Scientist: The target is a winged helix-turn-helix transcriptional regulator from Bacillota, possibly just one domain of it.

Its sequence is: MKKKYTHETAIFKALSDENRLEIIELLSNGEKCGCVLLEKLDIKQPTLSHHMKILCETGLVNRHKAGKWIHYSLSENAAVTIKRLARLFDVAVEKNVHNNMCKECDTE

The starting minibinder is: SAFAKIRTKMAAVFNKILAQSVKDRRELKRLATGITNGLTLMLRAQGSEKEAEAAKREIEALKEEALNQ

In silico complex, binder last:
């Protein structure tokens, strides 16, 4: 039996980290050099590399080399993915509420 | 708890990004409400009603801040 929303679950798990959420917020303001991210987060390079690998593997973050430095930006799919996650949350809540209403109204 | 803190920040960051990209005010409000309700439900499922209500209040305040940008 295939699990529904495997991709969305992976995205949710990748964003269930304080540093990765801060990275996403920083990148929402525009492309950033890795050096700026290190300073803002007060973390070391290996820790940043770990987080960026996870975020890039999800497709939420793009990277490119500009000179000798790596720059990061939100992908154009980040907002689409977050919008999809938001709709998924809304459907789950609505299903619980309407399920109770249907049982009261229609079941005898 | 650490789960409530992460969920609250997730909601704030999601709402900020949505406010930057979704221009239809009614759609934005629906999406932001969905995020708030869904994350609150997840915290309640973890058995912490008091933390869920506190997180909901904070998320709604941050949502209104993001919507007024």
């Amino acid at each position: 039996m295939k699990k529904k929303y495997t991709h969305e679950t992976a995205i949710f798990k990748a964003l269930s980290d304080e540093n990765r959420l801060e990275i996403i917020e920083l990148l929402s303001n525009g492309e950033k050099c890795g050096c700026v991210l290190l300073e803002k987060l007060d973390i070391k390079q290996p820790t940043l590399s770990h987080h960026m690998k996870i975020l890039c593997e999800t497709g939420l973050v793009n990277r490119h080399k500009a000179g000798k430095w790596i720059h990061y930006s939100l992908s154009e799919n980040a907002a689409v993915t977050i919008k999809r996650l938001a709709r998924l949350f809304d459907v789950a809540v609505e299903k619980n509420v309407h399920n109770n209403m249907c049982k009261e109204c229609d079941t005898e | 708890s650490a789960f409530a803190k992460i969920r609250t920040k997730m909601a704030a960051v999601f709402n900020k990004i949505l406010a930057q990209s979704v221009k239809d005010r009614r759609e934005l409000k629906r999406l932001a409400t969905g995020i708030t309700n869904g994350l609150t439900l997840m915290l309640r499922a973890q058995g912490s009603e008091k933390e869920a209500e506190a997180a909901k209040r904070e998320i709604e305040a941050l949502k209104e801040e993001a919507l007024n940008q």

What is the site like?

Colleague: It is mostly helical. Target residues F12, L15, L21, I24, I82, L85, A86 and F89 offer a hydrophobic surface, bordered by charged residues such as E18, E22, E25, K83, R87 and D90. The binder meets it with its first two helices. All the structures and binding effects here are computed predictions, not laboratory measurements.

Scientist: Take V13F/F14M, in the binder's first helix. V13 rests against the target's I24 and E25, and F14 against L15, I82 and L85. What happens?

Colleague: Predicted affinity falls sharply, and the mutant cannot be placed reliably on the target. A ring may crowd position 13, or methionine may fill the space at 14 poorly, but the two effects can't be separated.

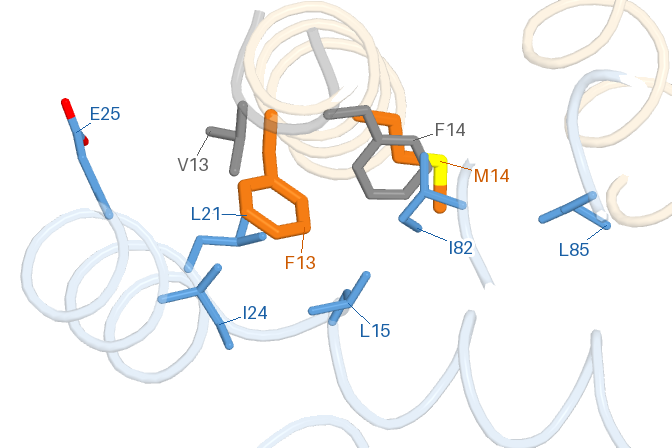
V13F/F14M near the target's L15, I24, E25, I82 and L85, with old side chains in gray, new ones in orange and target residues in blue. Only one of the repeated predictions is pictured each time, with dashes for its possible hydrogen bonds; some don't hold up in repeat predictions, and the text doesn't count them.

Scientist: In the second helix, binder E27 forms a salt bridge with target R87, and binder L31 lies against A86. What about E27R/L31A?

Colleague: The modelled interaction gets much weaker, with no dependable bound arrangement. Arginine could repel R87, and alanine removes most of a hydrophobic side chain. Either might be responsible.

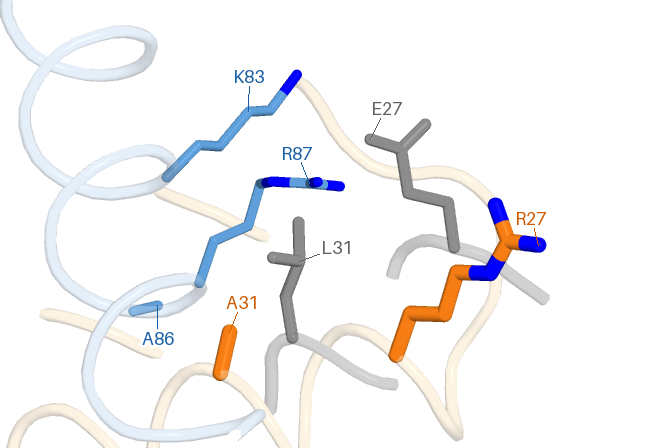
E27R/L31A beside the target's K83, A86 and R87.

Scientist: Binder K9 contacts the target's L21 and E22 and makes salt bridges to both E22 and E25. How does K9R fare?

Colleague: It is predicted to bind worse. Arginine keeps only the bridge to E22. The charge is the same, so lysine's slimmer tip probably fits better between the two glutamates.

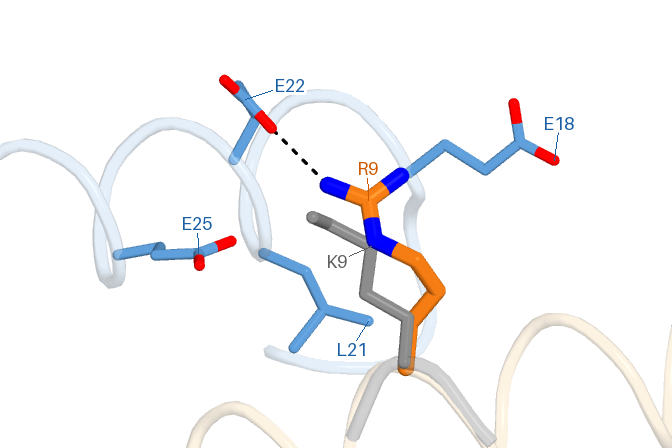
K9R with the target's E18, L21, E22 and E25.

Scientist: And I35F? The binder's isoleucine sits against target A86.

Colleague: Predicted affinity drops steeply, and the binder's position becomes uncertain. Alanine lets a partner helix come close, so there may be no room for a rigid ring.

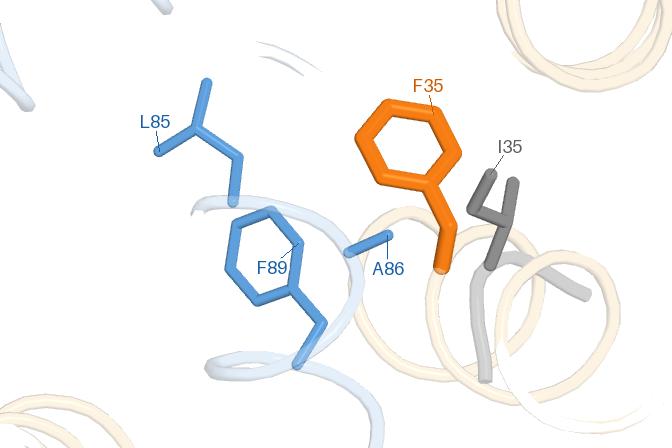
I35F next to the target's L85, A86 and F89.

Scientist: K5E/Q20K changes two residues in the first helix. K5 lies against target E18, while Q20 only grazes S28 and N29.

Colleague: That mutant is predicted to bind far worse, and no reliable complex emerges. Glutamate at position 5 would face another negative charge, a plausible cause, though Q20K may contribute.

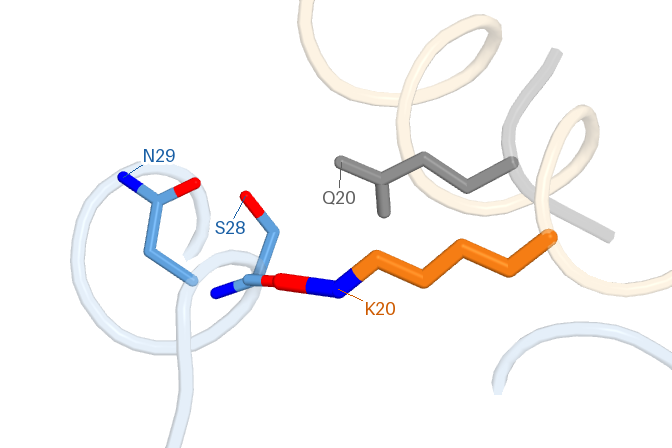
Q20K near the target's S28 and N29.

Scientist: What does L31N do, replacing the leucine that meets target A86?

Colleague: The modelled interaction weakens greatly. Asparagine still reaches A86, so the contacts alone don't explain it. A polar amide may be costly in a partly buried spot, and asparagine also favors helices less than leucine.

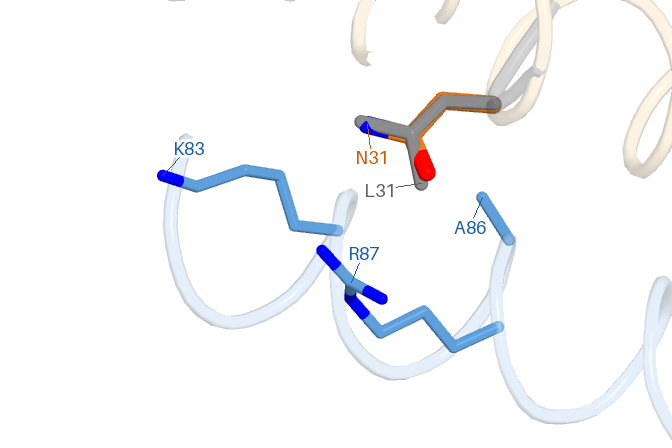
L31N facing the target's K83, A86 and R87.

Scientist: And E27M, at the glutamate paired with target R87?

Colleague: Predicted affinity falls a long way, with no trustworthy placement of the binder. Methionine cannot form the salt bridge. Both mutants lacking this glutamate fare poorly, which suggests its charge helps the starting design dock.

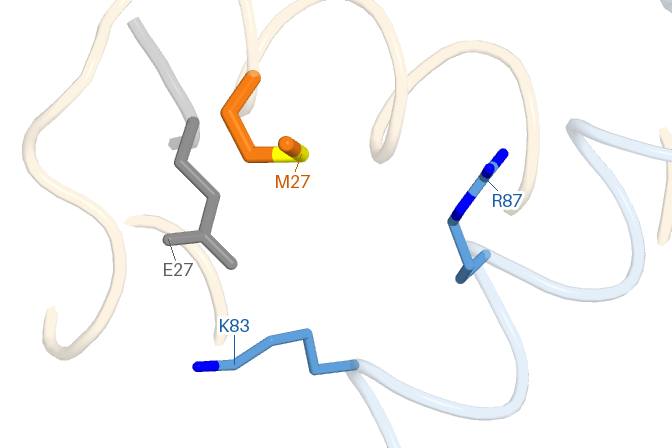
E27M alongside the target's K83 and R87.

Scientist: Near the beginning of the first helix, binder R7 leans on target F12. What comes of R7P?

Colleague: Predicted affinity rises, and this mutant becomes the working design. Proline makes no lasting contact with the target, and binder M42 loses touch with F89, so the contacts don't account for the gain. Proline may reshape the start of the helix, but that is a guess.

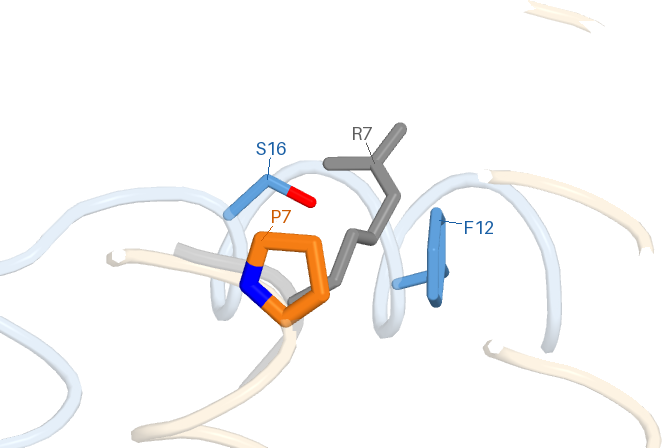
R7P near the target's F12 and S16.

Scientist: On that background, consider G34S/A54E. G34, in the second helix, just brushes the target's A86, F89 and D90. A54, in the third, has no regular contact with the target.

Colleague: The modelled interaction gets stronger, and both mutations are carried forward. S34 settles against A86 and hydrogen-bonds to D90, while E54 stays off the interface. Binder L41 gains a contact with A92, L18 and V22 leave K83, and the bridge from E27 to R87 disappears, so that bridge is evidently dispensable here. Serine's hydrogen bond is an appealing explanation, but neither mutation appears alone.

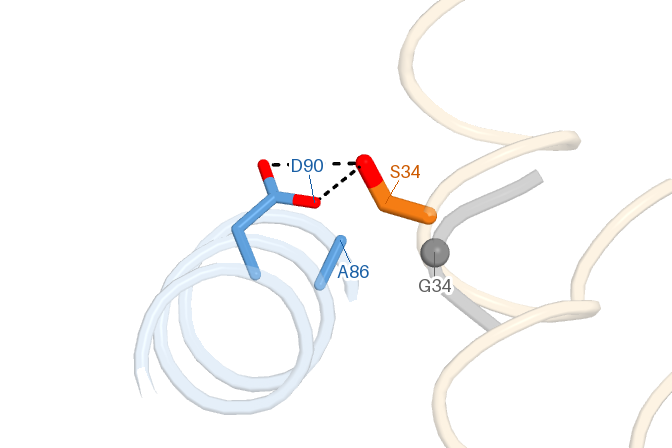
G34S with the target's A86 and D90.

Scientist: What about A19I, at a first-helix position that doesn't engage the target?

Colleague: Predicted affinity is essentially unchanged, so the working design keeps alanine. Isoleucine doesn't engage the target either, which probably leaves its extra bulk with little to do.

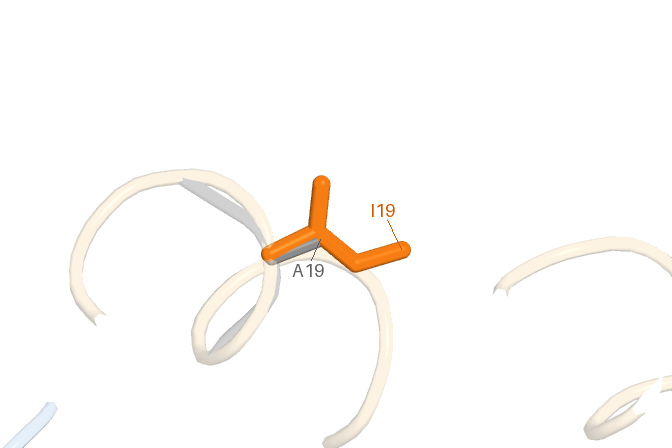
A19I, with no target residue close enough to be drawn.

Scientist: Binder K5 now has a salt bridge with target E18, and I6 contacts S16. How does K5R/I6W compare?

Colleague: It is predicted to bind worse. Tryptophan spreads across F12, S16 and D17, and binder I17 picks up S28, but arginine hardly reaches E18. The lost bridge may outweigh the added surface, whether arginine or its bulky neighbor causes that loss.

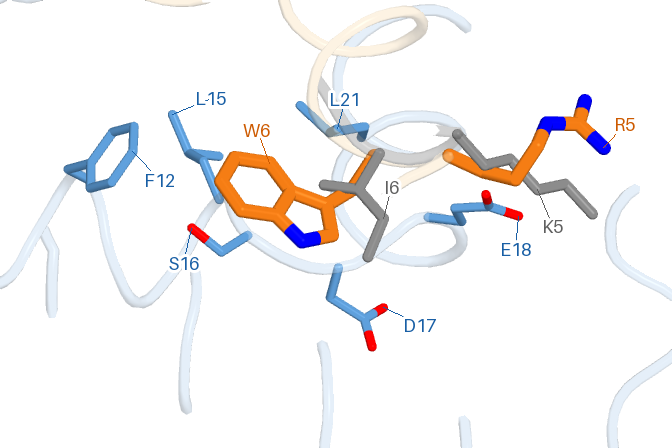
K5R/I6W among the target's F12, S16, D17 and E18.

Scientist: I6T/G38W alters both contacting helices. I6 touches target S16, and G38 only skims F89 and V93.

Colleague: Predicted affinity falls heavily. Threonine keeps S16 and adds a hydrogen bond to E18 involving the backbone, while tryptophan meets F12 and F89. Binder L18 and V22 return to K83, and E27 to R87. However, K5 loses its bridge to E18, S34 its contact with A86, and L39 its contact with F89. Tryptophan may wedge the binder into a different seating, though threonine's share is unknown.

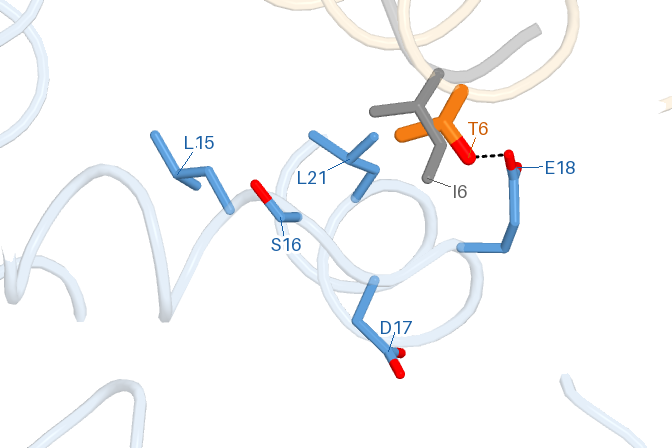
I6T beside the target's S16, D17 and E18.

Scientist: And N15F? That first-helix asparagine has no sustained contact with the target.

Colleague: The mutant is predicted to bind better and takes over as the working design. Phenylalanine stays clear of the target too, but binder K16 gains a salt bridge with E25, and I35 a contact with A86. The effect looks indirect, perhaps through a steadier helix or better packing within the binder.

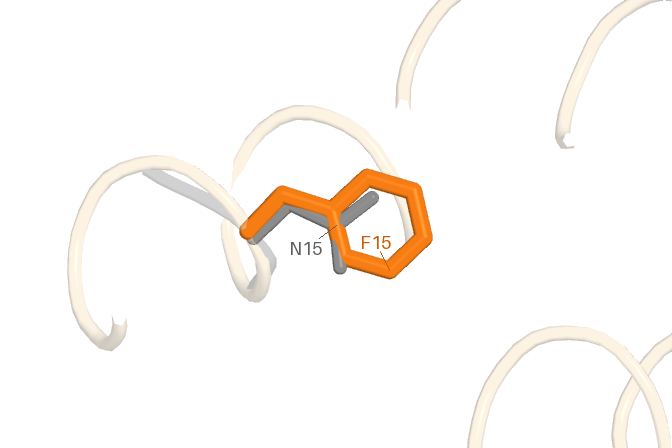
N15F, with no target residue near enough to appear.

Scientist: Next door, binder F14 nestles among the target's L15, I82 and L85. What does F14R do?

Colleague: The modelled interaction becomes far weaker, and the binder has no convincing position. Burying a charge among three hydrophobic side chains is probably too costly. The earlier mutant containing F14M also fits a preference for phenylalanine.

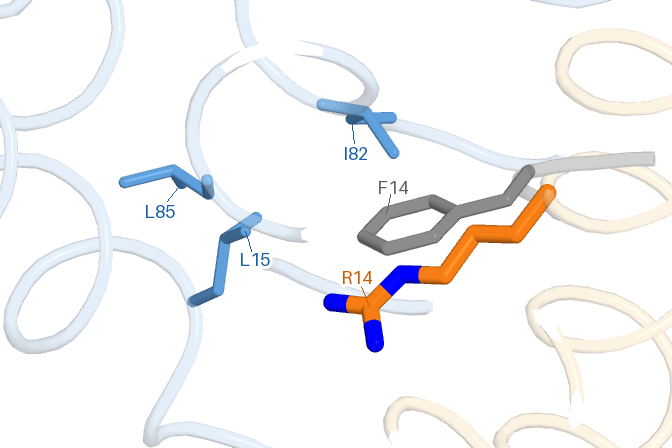
F14R facing the target's L15, I82 and L85.

Scientist: What about G38V, where the binder's glycine lightly touches target F89 and V93?

Colleague: Predicted affinity falls. Valine contacts F89, and binder S21 and V22 gain contacts with K83, as does L31 with A86. But V13 and K16 lose their interactions with E25, and F14 loses L85. As with tryptophan, added bulk here seems to shift the binder and loosen contacts elsewhere.

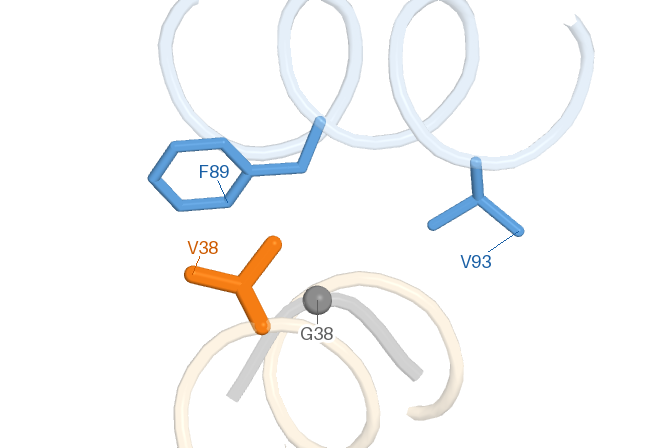
G38V next to the target's F89 and V93.

Scientist: Binder M10 lies across the target's F12, L15 and L21. How does M10W do?

Colleague: It is predicted to bind worse. Tryptophan keeps all three partners and hydrogen-bonds to the backbone of L15, while binder K16 gains S28 and M42 regains F89. Yet I6 loses S16, and K9 loses E22, salt bridge included. The large ring probably displaces the neighboring stretch of helix.

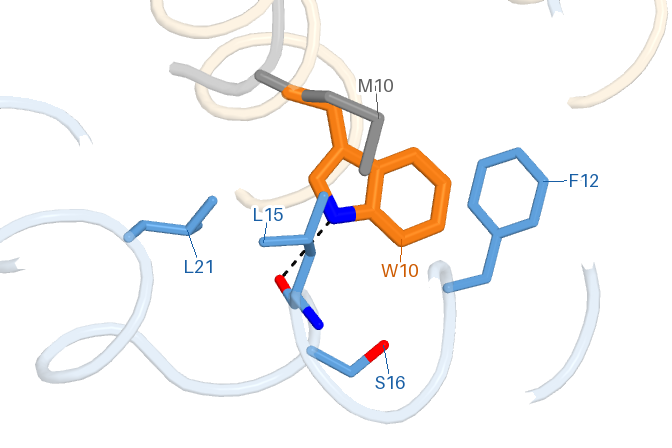
M10W with the target's F12, L15, S16 and L21.

Scientist: In the working design, binder L31 now rests on target K83. What about L31V?

Colleague: The modelled interaction stays about the same, and leucine is retained. Valine holds the K83 contact, although binder K16 loses its bridge to E25. Set beside the asparagine and alanine mutants, this suggests a moderately sized hydrophobic residue suffices, though those were on an earlier background.

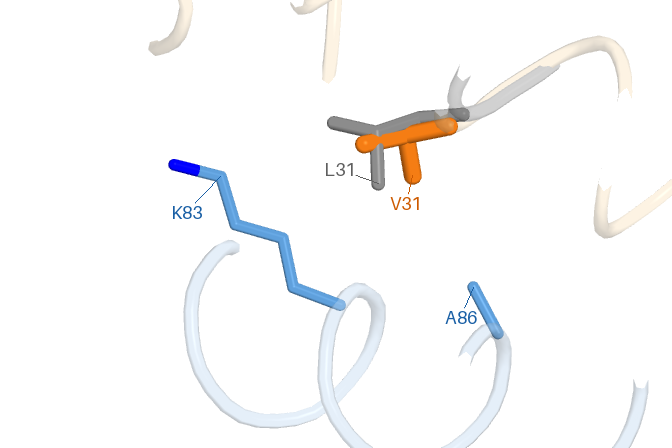
L31V near the target's K83 and A86.

Scientist: And M10F, replacing the methionine that touches target F12, L15 and L21?

Colleague: Predicted affinity drops sharply. Phenylalanine keeps those partners and adds S16, and binder M42 regains F89, but K5 loses E18 entirely and I6 loses S16. Both aromatic replacements disturb nearby contacts, so methionine's flexibility probably matters. The contacts don't clearly explain why the smaller ring fares worse.

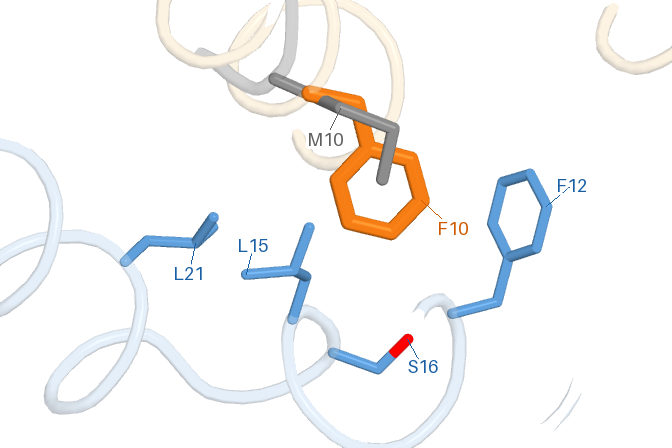
M10F against the target's F12, L15, S16 and L21.

Scientist: Which design comes out best overall?

Colleague: The one carrying R7P/N15F/G34S/A54E. It is predicted to bind far better than the starting design, and its interface is modelled with confidence.

Its sequence is: SAFAKIPTKMAAVFFKILAQSVKDRRELKRLATSITNGLTLMLRAQGSEKEAEEAKREIEALKEEALNQ

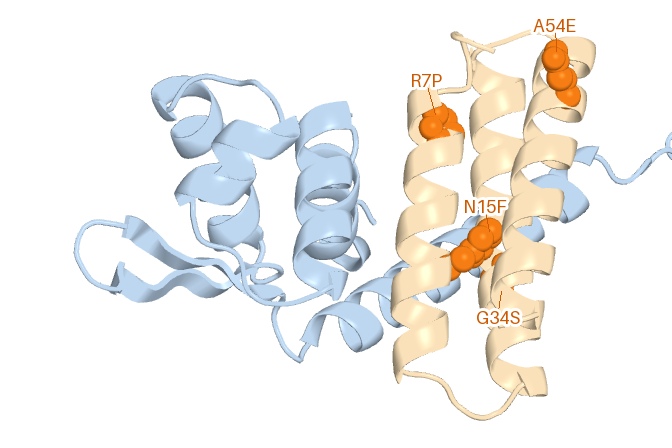
The final complex, with the target in pale blue, the binder in pale orange and the side chains that differ from the start as orange spheres.

Scientist: So what does this target want from a binder?

Colleague: The predictions favor a closely fitted hydrophobic face on the binder's first helix: flexible M10 against the target's F12, L15 and L21, compact V13 against L21, I24 and E25, and aromatic F14 against L15, I82 and L85, with I17 and L18 also covering I82. Alongside, binder lysines at 5, 9 and 16 pair with the target's E18, E22 and E25.

On the second helix, they favor leucine or valine at 31, isoleucine at 35 and glycine at 38. Binder S34 offers a hydrogen bond to target D90, while L39, L41 and M42 cover F89, V93 and F12. Proline at 7 and phenylalanine at 15 appear to help indirectly.

The changes to avoid are rings at 10 or 35, bulk at 38, a charge at 14, asparagine at 31 and arginine at 9. Glutamate is also the safer choice at 27, although its bridge does not persist. A larger side chain that gains contacts locally often costs others nearby, and here the predictions generally favor keeping the close fit.